The target is an Asp23/Gls24 family envelope stress response protein from Eubacteriales, possibly a single domain of it: MDVSAQSKSGRLNISEAVIGRIAQLVVRDVEGVYSMAPSPSRMRDIVLRSQRNRSILTRMNAGVAELDIYVKIKQGYRIKTVAEEIQNYVKEAVQNMTSIAVSKVNVYVQDVCVGKE

The starting binder is a 117-residue nanobody: QVQLQESGGGLVQAGGSLRLSCKASGIDISKLNVTWYRQAPGKERELVALISRSGDTLTVDSVKGRFTISRDNVQNTVYLEMNNLKPEDTAVYYCNAFLKATRTLYWGQGTQVTVSS

The two are predicted to dock like this:
């Protein structure tokens, strides 16, 4: 067998849903995250009676993942700082845990909430 | 030195049960996101179950209702309880841990599970 990095490392057989779930768990580890937030409803989802108001949307493009993440942030935190940490942590965790490359992590802050302790 | 050691694999008849253990040394397992993977001969490695630092769990659909992941902080061990085993569950099972504080990934060496029909 060819000893290239791809051949020797193997590949995970992993669904988009599992990628999203891993990302969701990792996001909650980021300081300043209050909670996950639902994605906005699309007219298509309403018309088709789809229940796709997930907090993390995953898209696969040529075997590479792109993620949209919807969150609420705790008051007293800098939104840009928290968003950048979410981007870095999610990309690193998904790539390390799944071996799937992540090209883009978009973070949408839906609200700023007075904190839980 | 941080190390993960899997155990509990073996040969079992279809319908039987096994419990895999992933014992951590050199670190408190409660600080880790721990994932079980499996890889059958000639197939891609696949994620089976995950337990987060907070204790939240994920099990993939193919094993849902049959496999349970759990953690014992006193024994510093993560378990994968496998019930109603099927021949298609035959694989080498690996535990993997991600330490957020250092963003370091640790792998065990794997344990063979063989389910005969």
């Amino acid at each position: 067998m060819d000893v290239s990095a791809q051949s020797k490392s193997g590949r995970l057989n992993i669904s988009e849903a599992v990628i999203g779930r891993i990302a969701q768990l990792v996001v909650r580890d980021v300081e300043g995250v209050y909670s996950m937030a639902p994605s906005p409803s699309r007219m298509r989802d309403i018309v088709l009676r789809s229940q796709r108001n997930r907090s993390i949307l995953t898209r696969m493009n040529a075997g590479v993942a792109e993620l949209d993440i919807y969150v609420k942030i705790k008051q007293g935190y800098r939104i840009k700082t928290v968003a950048e940490e979410i981007q870095n942590y999610v990309k690193e965790a998904v790539q390390n845990m799944t071996s799937i490359a992540v090209s883009k992590v978009n973070v949408y802050v839906q609200d700023v909430c007075v904190g839980k302790e | 030195q941080v190390q993960l050691q899997e155990s509990g694999g073996g040969l079992v008849q279809a319908g039987g049960s096994l419990r895999l253990s992933c014992k951590a040394s050199g670190i408190d397992i409660s600080k880790l996101n721990v994932t079980w993977y499996r890889q059958a001969p000639g197939k891609e490695r696949e994620l089976v179950a995950l337990i987060s630092r907070s204790g939240d769990t994920l099990t993939v659909d193919s094993v849902k209702g049959r496999f349970t992941i759990s953690r014992d902080n006193v024994q510093n061990t993560v378990y994968l309880e496998m019930n109603n085993l099927k021949p298609e569950d035959t694989a080498v099972y690996y535990c993997n841990a991600f330490l957020k504080a250092t963003r370091t990934l640790y792998w065990g060496q794997g344990t063979q599970v063989t389910v005969s029909s």

The site is mostly helical, comprising target residues from Val18 to Asp29 and from Glu85 to Met97, along with a loop from Arg11 to Ile14. It mixes hydrophobic side chains, such as Leu25 and Met97, with charged ones, such as Asp29, Glu85 and Glu92. Residues are numbered sequentially along each chain, not by an antibody scheme. All structures and binding outcomes here are computed, and none is measured.

The first trial makes Phe98→Trp in CDR3, where the phenylalanine rests against target Ala93. The variant is predicted to bind about as well as the starting design, which remains the running best. The larger ring also reaches target Tyr89, Glu92 and Met97, but these contacts bring no evident benefit here.

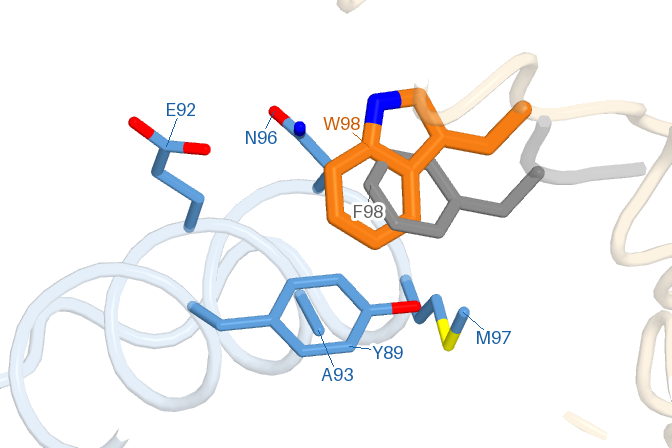
Phe98→Trp beside target Tyr89, Glu92, Ala93 and Met97, with the old side chain gray, the new one orange and target residues blue. Each close-up shows one of several predicted models, with close polar atoms joined by dashes; only those that persist from model to model count as bonds in the text.

The second trial examines Leu58→Trp in CDR2, replacing a leucine that lies against target Arg21. Predicted binding is essentially unchanged, and the mutation is set aside. Tryptophan adds target Val18, and binder Lys100 gains a salt bridge to Glu85. However, binder Leu50 and Asp56 lose their packing on Met97 and Leu25, so gains and losses may cancel.

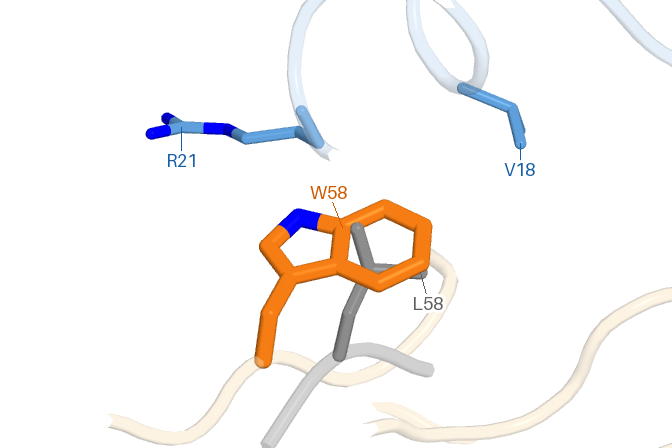
Leu58→Trp beside target Val18 and Arg21.

The third trial combines Arg53→His, Asp56→Lys, Leu58→Val and Leu105→Pro. Binder Arg53 and Asp56 form salt bridges with target Asp29 and Arg28, Asp56 also touches Leu25, and the leucines contact Arg21 and Asn96, respectively. With these mutations, the nanobody ends up a weaker predicted binder, and they are discarded. No reliable pose emerges. Placing lysine near target Arg28 could be repulsive, but no single mutation can be blamed.

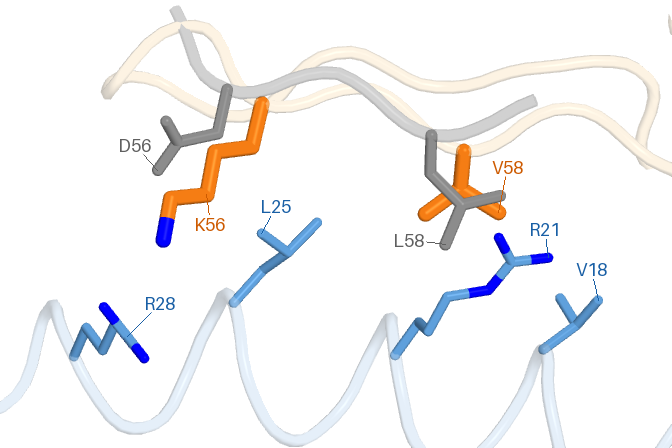
Leu58→Val and Asp56→Lys with target Val18, Arg21, Leu25 and Arg28.

The fourth trial joins Leu50→Ile, Arg53→Lys, Leu58→Asp and Lys100→His. The original residues contact target Met97, Asp29, Arg21 and the Asp29–Tyr89 pair, respectively. Relative to the running best, the set is likely detrimental to binding and is dropped. The binder cannot be placed with confidence, so the contacts offer no explanation.

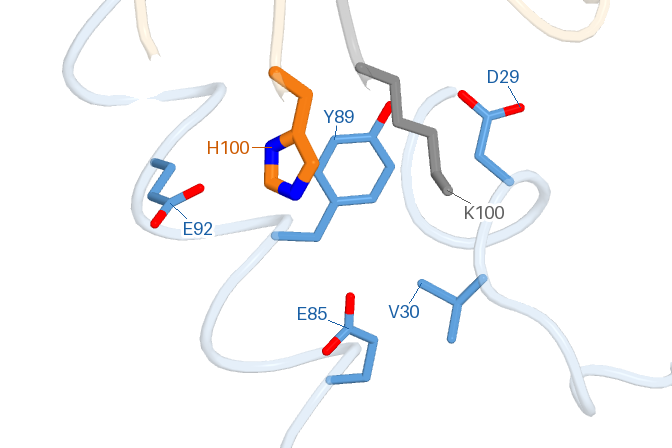
Lys100→His among target Asp29, Val30, Glu85, Tyr89 and Glu92.

The fifth trial makes Asn33→His in CDR1, where the asparagine only grazes target Asp29. This variant is predicted to bind far better and becomes the running best. Histidine hydrogen-bonds to Asp29 and packs against Val26 and Met97, while binder Phe98 gains contact with Asn96 and Met97. A polar ring probably suits this spot because it can both fill space between the helical segments and engage a polar neighbor.

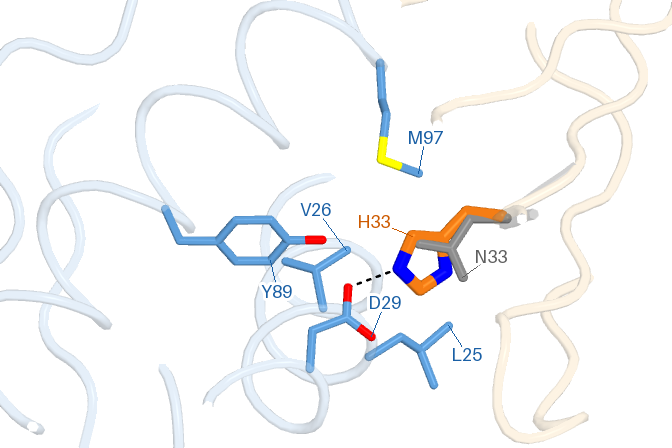
Asn33→His among target Leu25, Val26, Asp29, Tyr89 and Met97.

The sixth trial tests Ser52→Leu in CDR2, at a serine that scarcely reaches target Leu25. The prediction is a large reduction in binding, so serine stays. Leucine packs against Leu25 and Met97, but the pose shifts, breaking the hydrogen bond from binder His33 to Asp29 and the salt bridge from binder Asp56 to Arg28. With these neighbors, the added bulk seems to displace the binder.

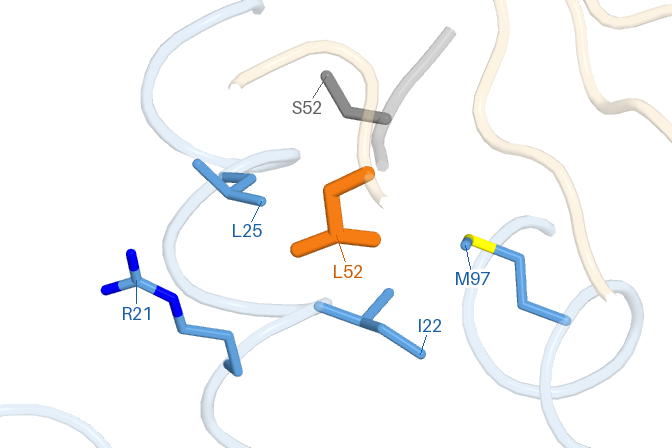
Ser52→Leu near target Arg21, Ile22, Leu25 and Met97.

The seventh trial introduces Lys100→Arg in CDR3, where lysine lies against target Asp29 and Tyr89. The result is a weaker predicted binder, and the running best is unchanged. Arginine keeps both contacts and adds a salt bridge to Glu85 and a hydrogen bond to the Asp29 backbone. These apparent gains leave the decline unexplained.

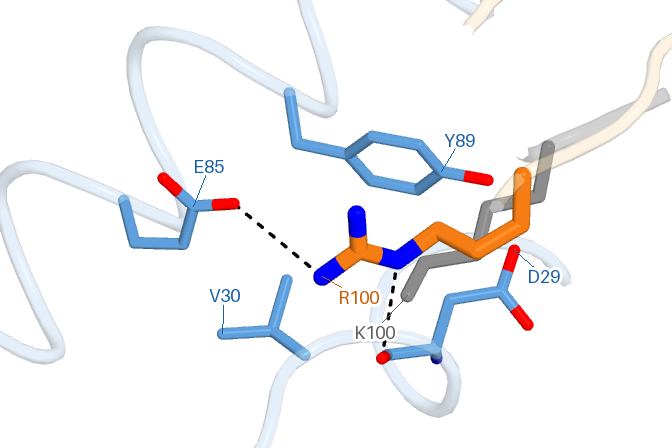
Lys100→Arg near target Asp29, Val30, Glu85 and Tyr89.

The eighth trial returns to Phe98→Trp, now alongside His33, with the phenylalanine touching target Tyr89, Ala93, Asn96 and Met97. The mutation is likely beneficial for binding and joins the running best. Tryptophan retains those contacts, adds Glu92 and hydrogen-bonds to Tyr89, although binder His33 loses Val26. That hydrogen bond is absent in the first trial, which suggests that His33 helps seat the larger ring productively.

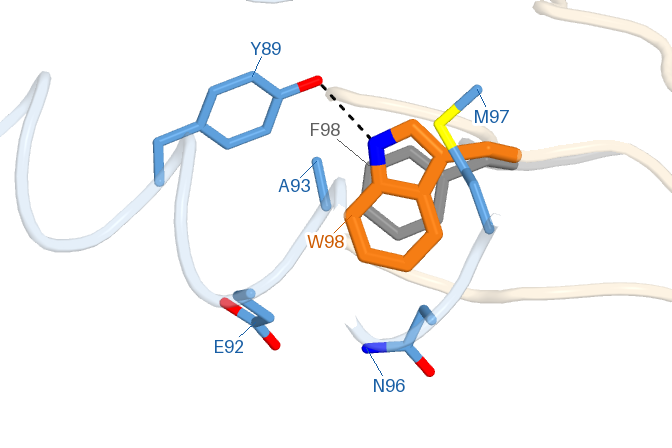
Phe98→Trp against target Tyr89, Glu92, Ala93, Asn96 and Met97.

The ninth trial makes Thr57→Asn in CDR2, at a residue in marginal contact with target Arg21. The variant is expected to bind about as well as the running best and is not kept. Asparagine is equally peripheral, and binder Leu58 loses contact with Val18 at little apparent cost.

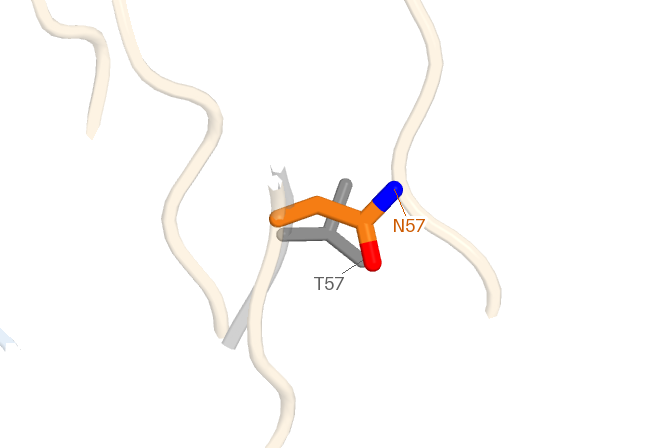
Thr57→Asn, with no target residue near enough to be drawn.

The tenth trial examines Leu58→Gln, where leucine now packs against target Val18, Arg21 and Ile22. The mutation reduces predicted binding, so leucine is retained. Glutamine touches only Arg21. Given the earlier tolerance of tryptophan, this patch probably prefers a substantial hydrophobic side chain to a polar amide.

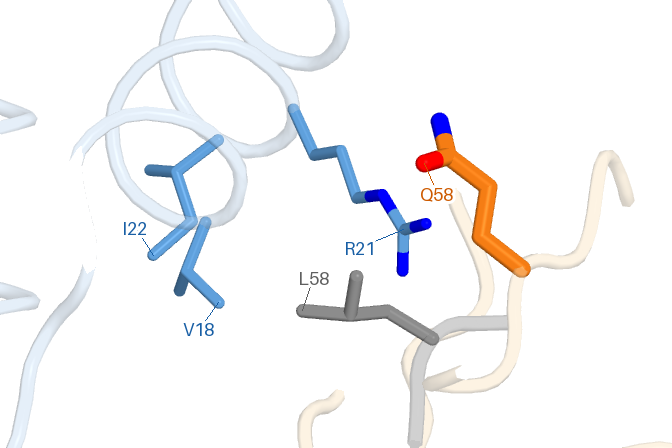
Leu58→Gln beside target Val18, Arg21 and Ile22.

The eleventh trial tests Ser52→Thr, with the serine now resting against target Leu25. The nanobody ends up a weaker binder in the model, and serine again stays. Threonine still touches Leu25, but binder His33, Leu47 and Leu58 lose packing on Asp29, Ile14 and Val18, respectively. As with leucine, extra bulk in this setting appears to disturb contacts elsewhere.

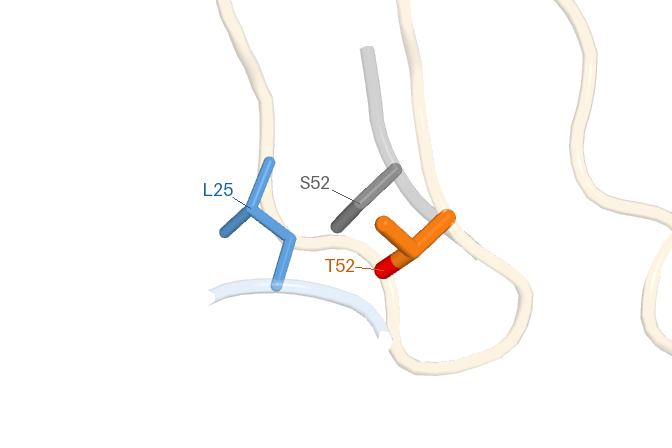
Ser52→Thr beside target Leu25.

The twelfth trial makes Arg103→Lys in CDR3. The arginine forms salt bridges with target Glu85 and Glu92, hydrogen-bonds to Asn88 and packs against Tyr89 and Glu92. The mutation is likely to be strongly detrimental to binding and is rejected. Lysine holds only Glu92, and binder Trp98 loses its hydrogen bond to Tyr89, although His33 gains one. Charge alone seems insufficient, probably because arginine's broad guanidinium group can engage several partners at once.

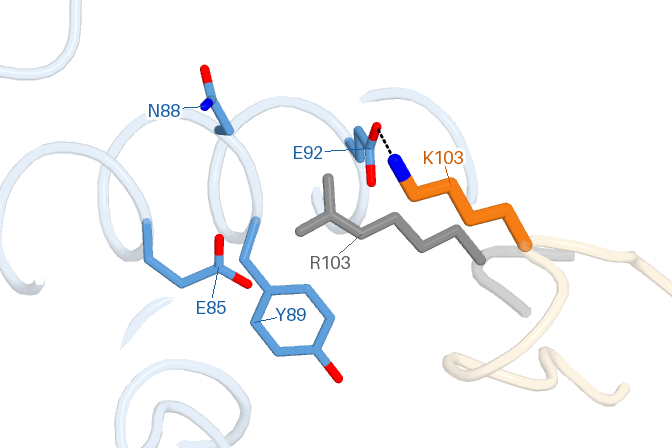
Arg103→Lys facing target Glu85, Asn88, Tyr89 and Glu92.

The thirteenth trial introduces Thr57→Val, again at the threonine that just brushes target Arg21. The variant is predicted to bind about equally well, leaving the running best unchanged. Residue 57 now hydrogen-bonds to Arg21 through its backbone, and its side chain appears to matter little.

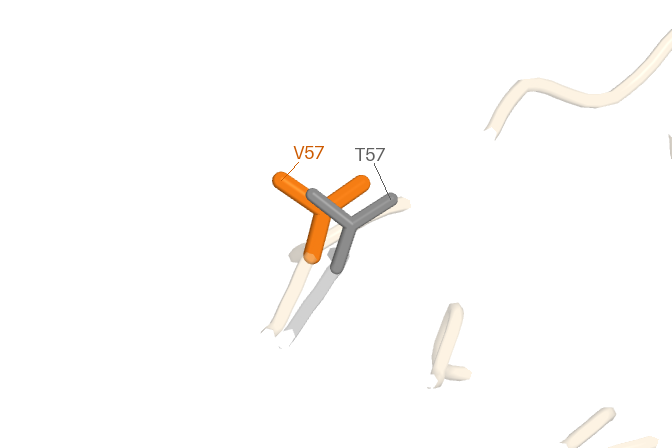
Thr57→Val, with no target residue within drawing range.

The fourteenth trial combines Thr35→Ala, Ser52→Asn, Arg53→Asn and Leu105→Met. Binder Thr35 lightly touches target Met97, Ser52 contacts Leu25, Arg53 pairs with Asp29, and Leu105 rests on Asn96. Predicted binding falls sharply, and the set is discarded. Removing the salt bridge may contribute, but without a dependable pose the individual effects cannot be separated.

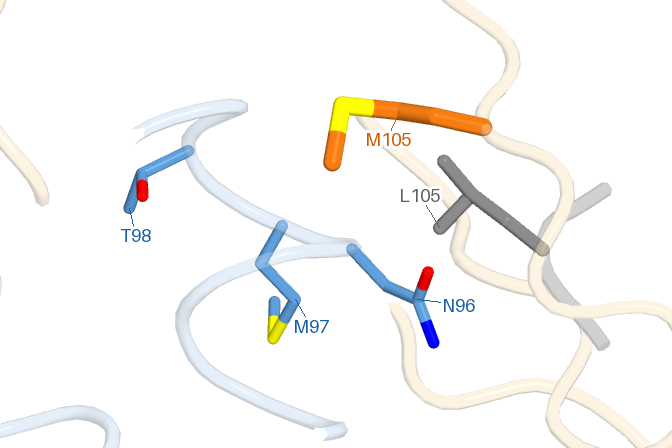
Leu105→Met near target Asn96, Met97 and Thr98.

The fifteenth trial makes Arg103→Ile, replacing the arginine that engages target Glu85, Asn88, Tyr89 and Glu92. This yields a much weaker predicted binder, so arginine stays. Isoleucine finds no stable contact and the pose shifts, costing binder His33, Trp98 and Leu105 interactions despite a new salt bridge from binder Glu44 to Arg11. A short hydrophobic side chain is presumably a poor partner for this acidic patch.

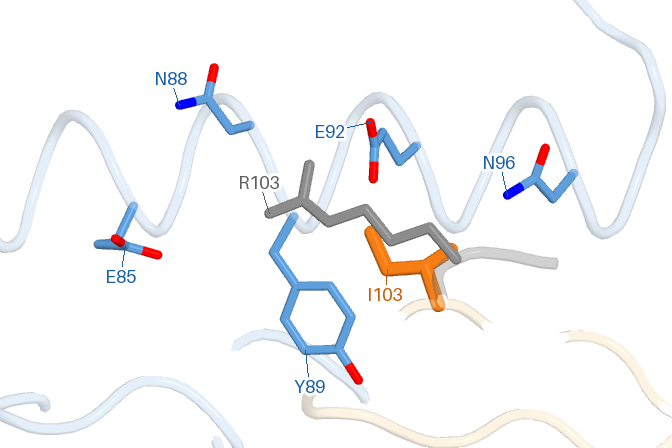
Arg103→Ile with target Glu85, Asn88, Tyr89, Glu92 and Asn96.

The sixteenth trial combines Ser52→Leu, Asp56→Gly, Thr57→Asn and Lys100→Arg. Binder Ser52 and Asp56 touch target Leu25, Thr57 grazes Arg21, and Lys100 lies against Asp29 and Tyr89. The combination is likely beneficial for binding and becomes the running best. Leu52 packs against target Leu25 and Val26, which Gly56 and Asn57 hardly engage, while Arg100 bridges Glu85 and Glu92 and retains Tyr89. Binder His33 switches its hydrogen bond from Asp29 to Tyr89, and Arg53 loses its salt bridge to Asp29, which now hydrogen-bonds to binder Ser54. Leu52 and Arg100 each lower predicted binding when tried alone, so context evidently matters. Glycine may make room for the leucine, but no variant isolates that effect.

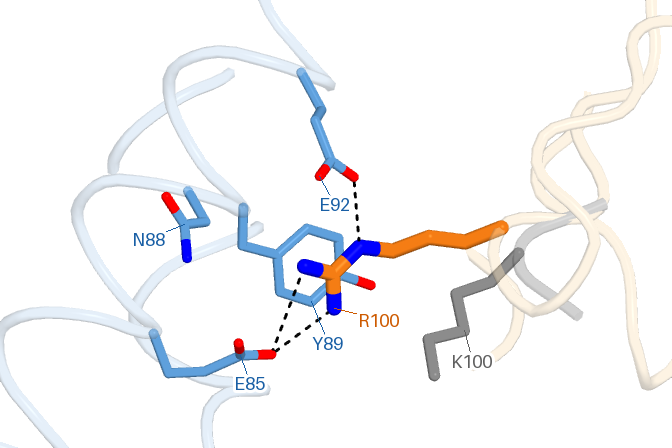
Lys100→Arg with target Glu85, Asn88, Tyr89 and Glu92, the old binder overlaid on the new pose.

The best design overall carries Asn33→His, Ser52→Leu, Asp56→Gly, Thr57→Asn, Phe98→Trp and Lys100→Arg. It has a confidently modelled interface and is predicted to bind far better than the starting nanobody.

Its sequence is: QVQLQESGGGLVQAGGSLRLSCKASGIDISKLHVTWYRQAPGKERELVALILRSGGNLTVDSVKGRFTISRDNVQNTVYLEMNNLKPEDTAVYYCNAWLRATRTLYWGQGTQVTVSS

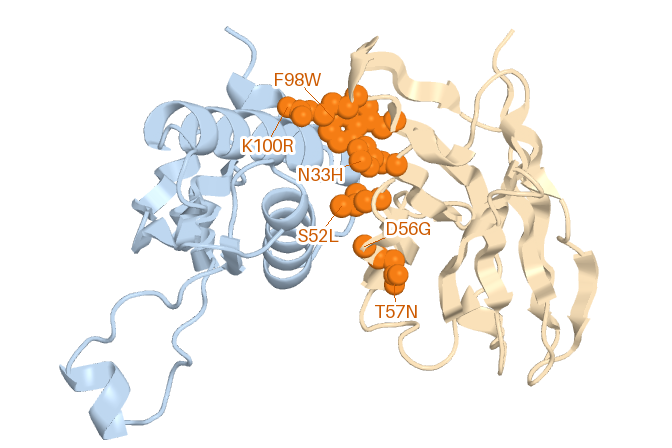
The final complex, with the target pale blue, the binder pale orange and the mutated side chains as orange spheres.

Against this target, the predictions favor histidine at binder position 33 and, alongside it, tryptophan at 98, both contacting target Tyr89 and Met97. They favor hydrophobic side chains facing target Ile22 and Leu25, notably leucine at 58, with framework Tyr37 and Leu47 covering Met97 and Arg45 pairing with the target loop through its backbone. The acidic patch at Glu85 and Glu92 suits arginine. Both replacements of binder Arg103 are very costly in the predictions, although Arg100 is the residue bridging that patch in the final model. Position 57 is tolerant, whereas leucine at 52 and arginine at 100 are favored only within the final combination. The predictions argue against glutamine at 58, enlarging residue 52 on its own, and assuming that added contacts must improve binding.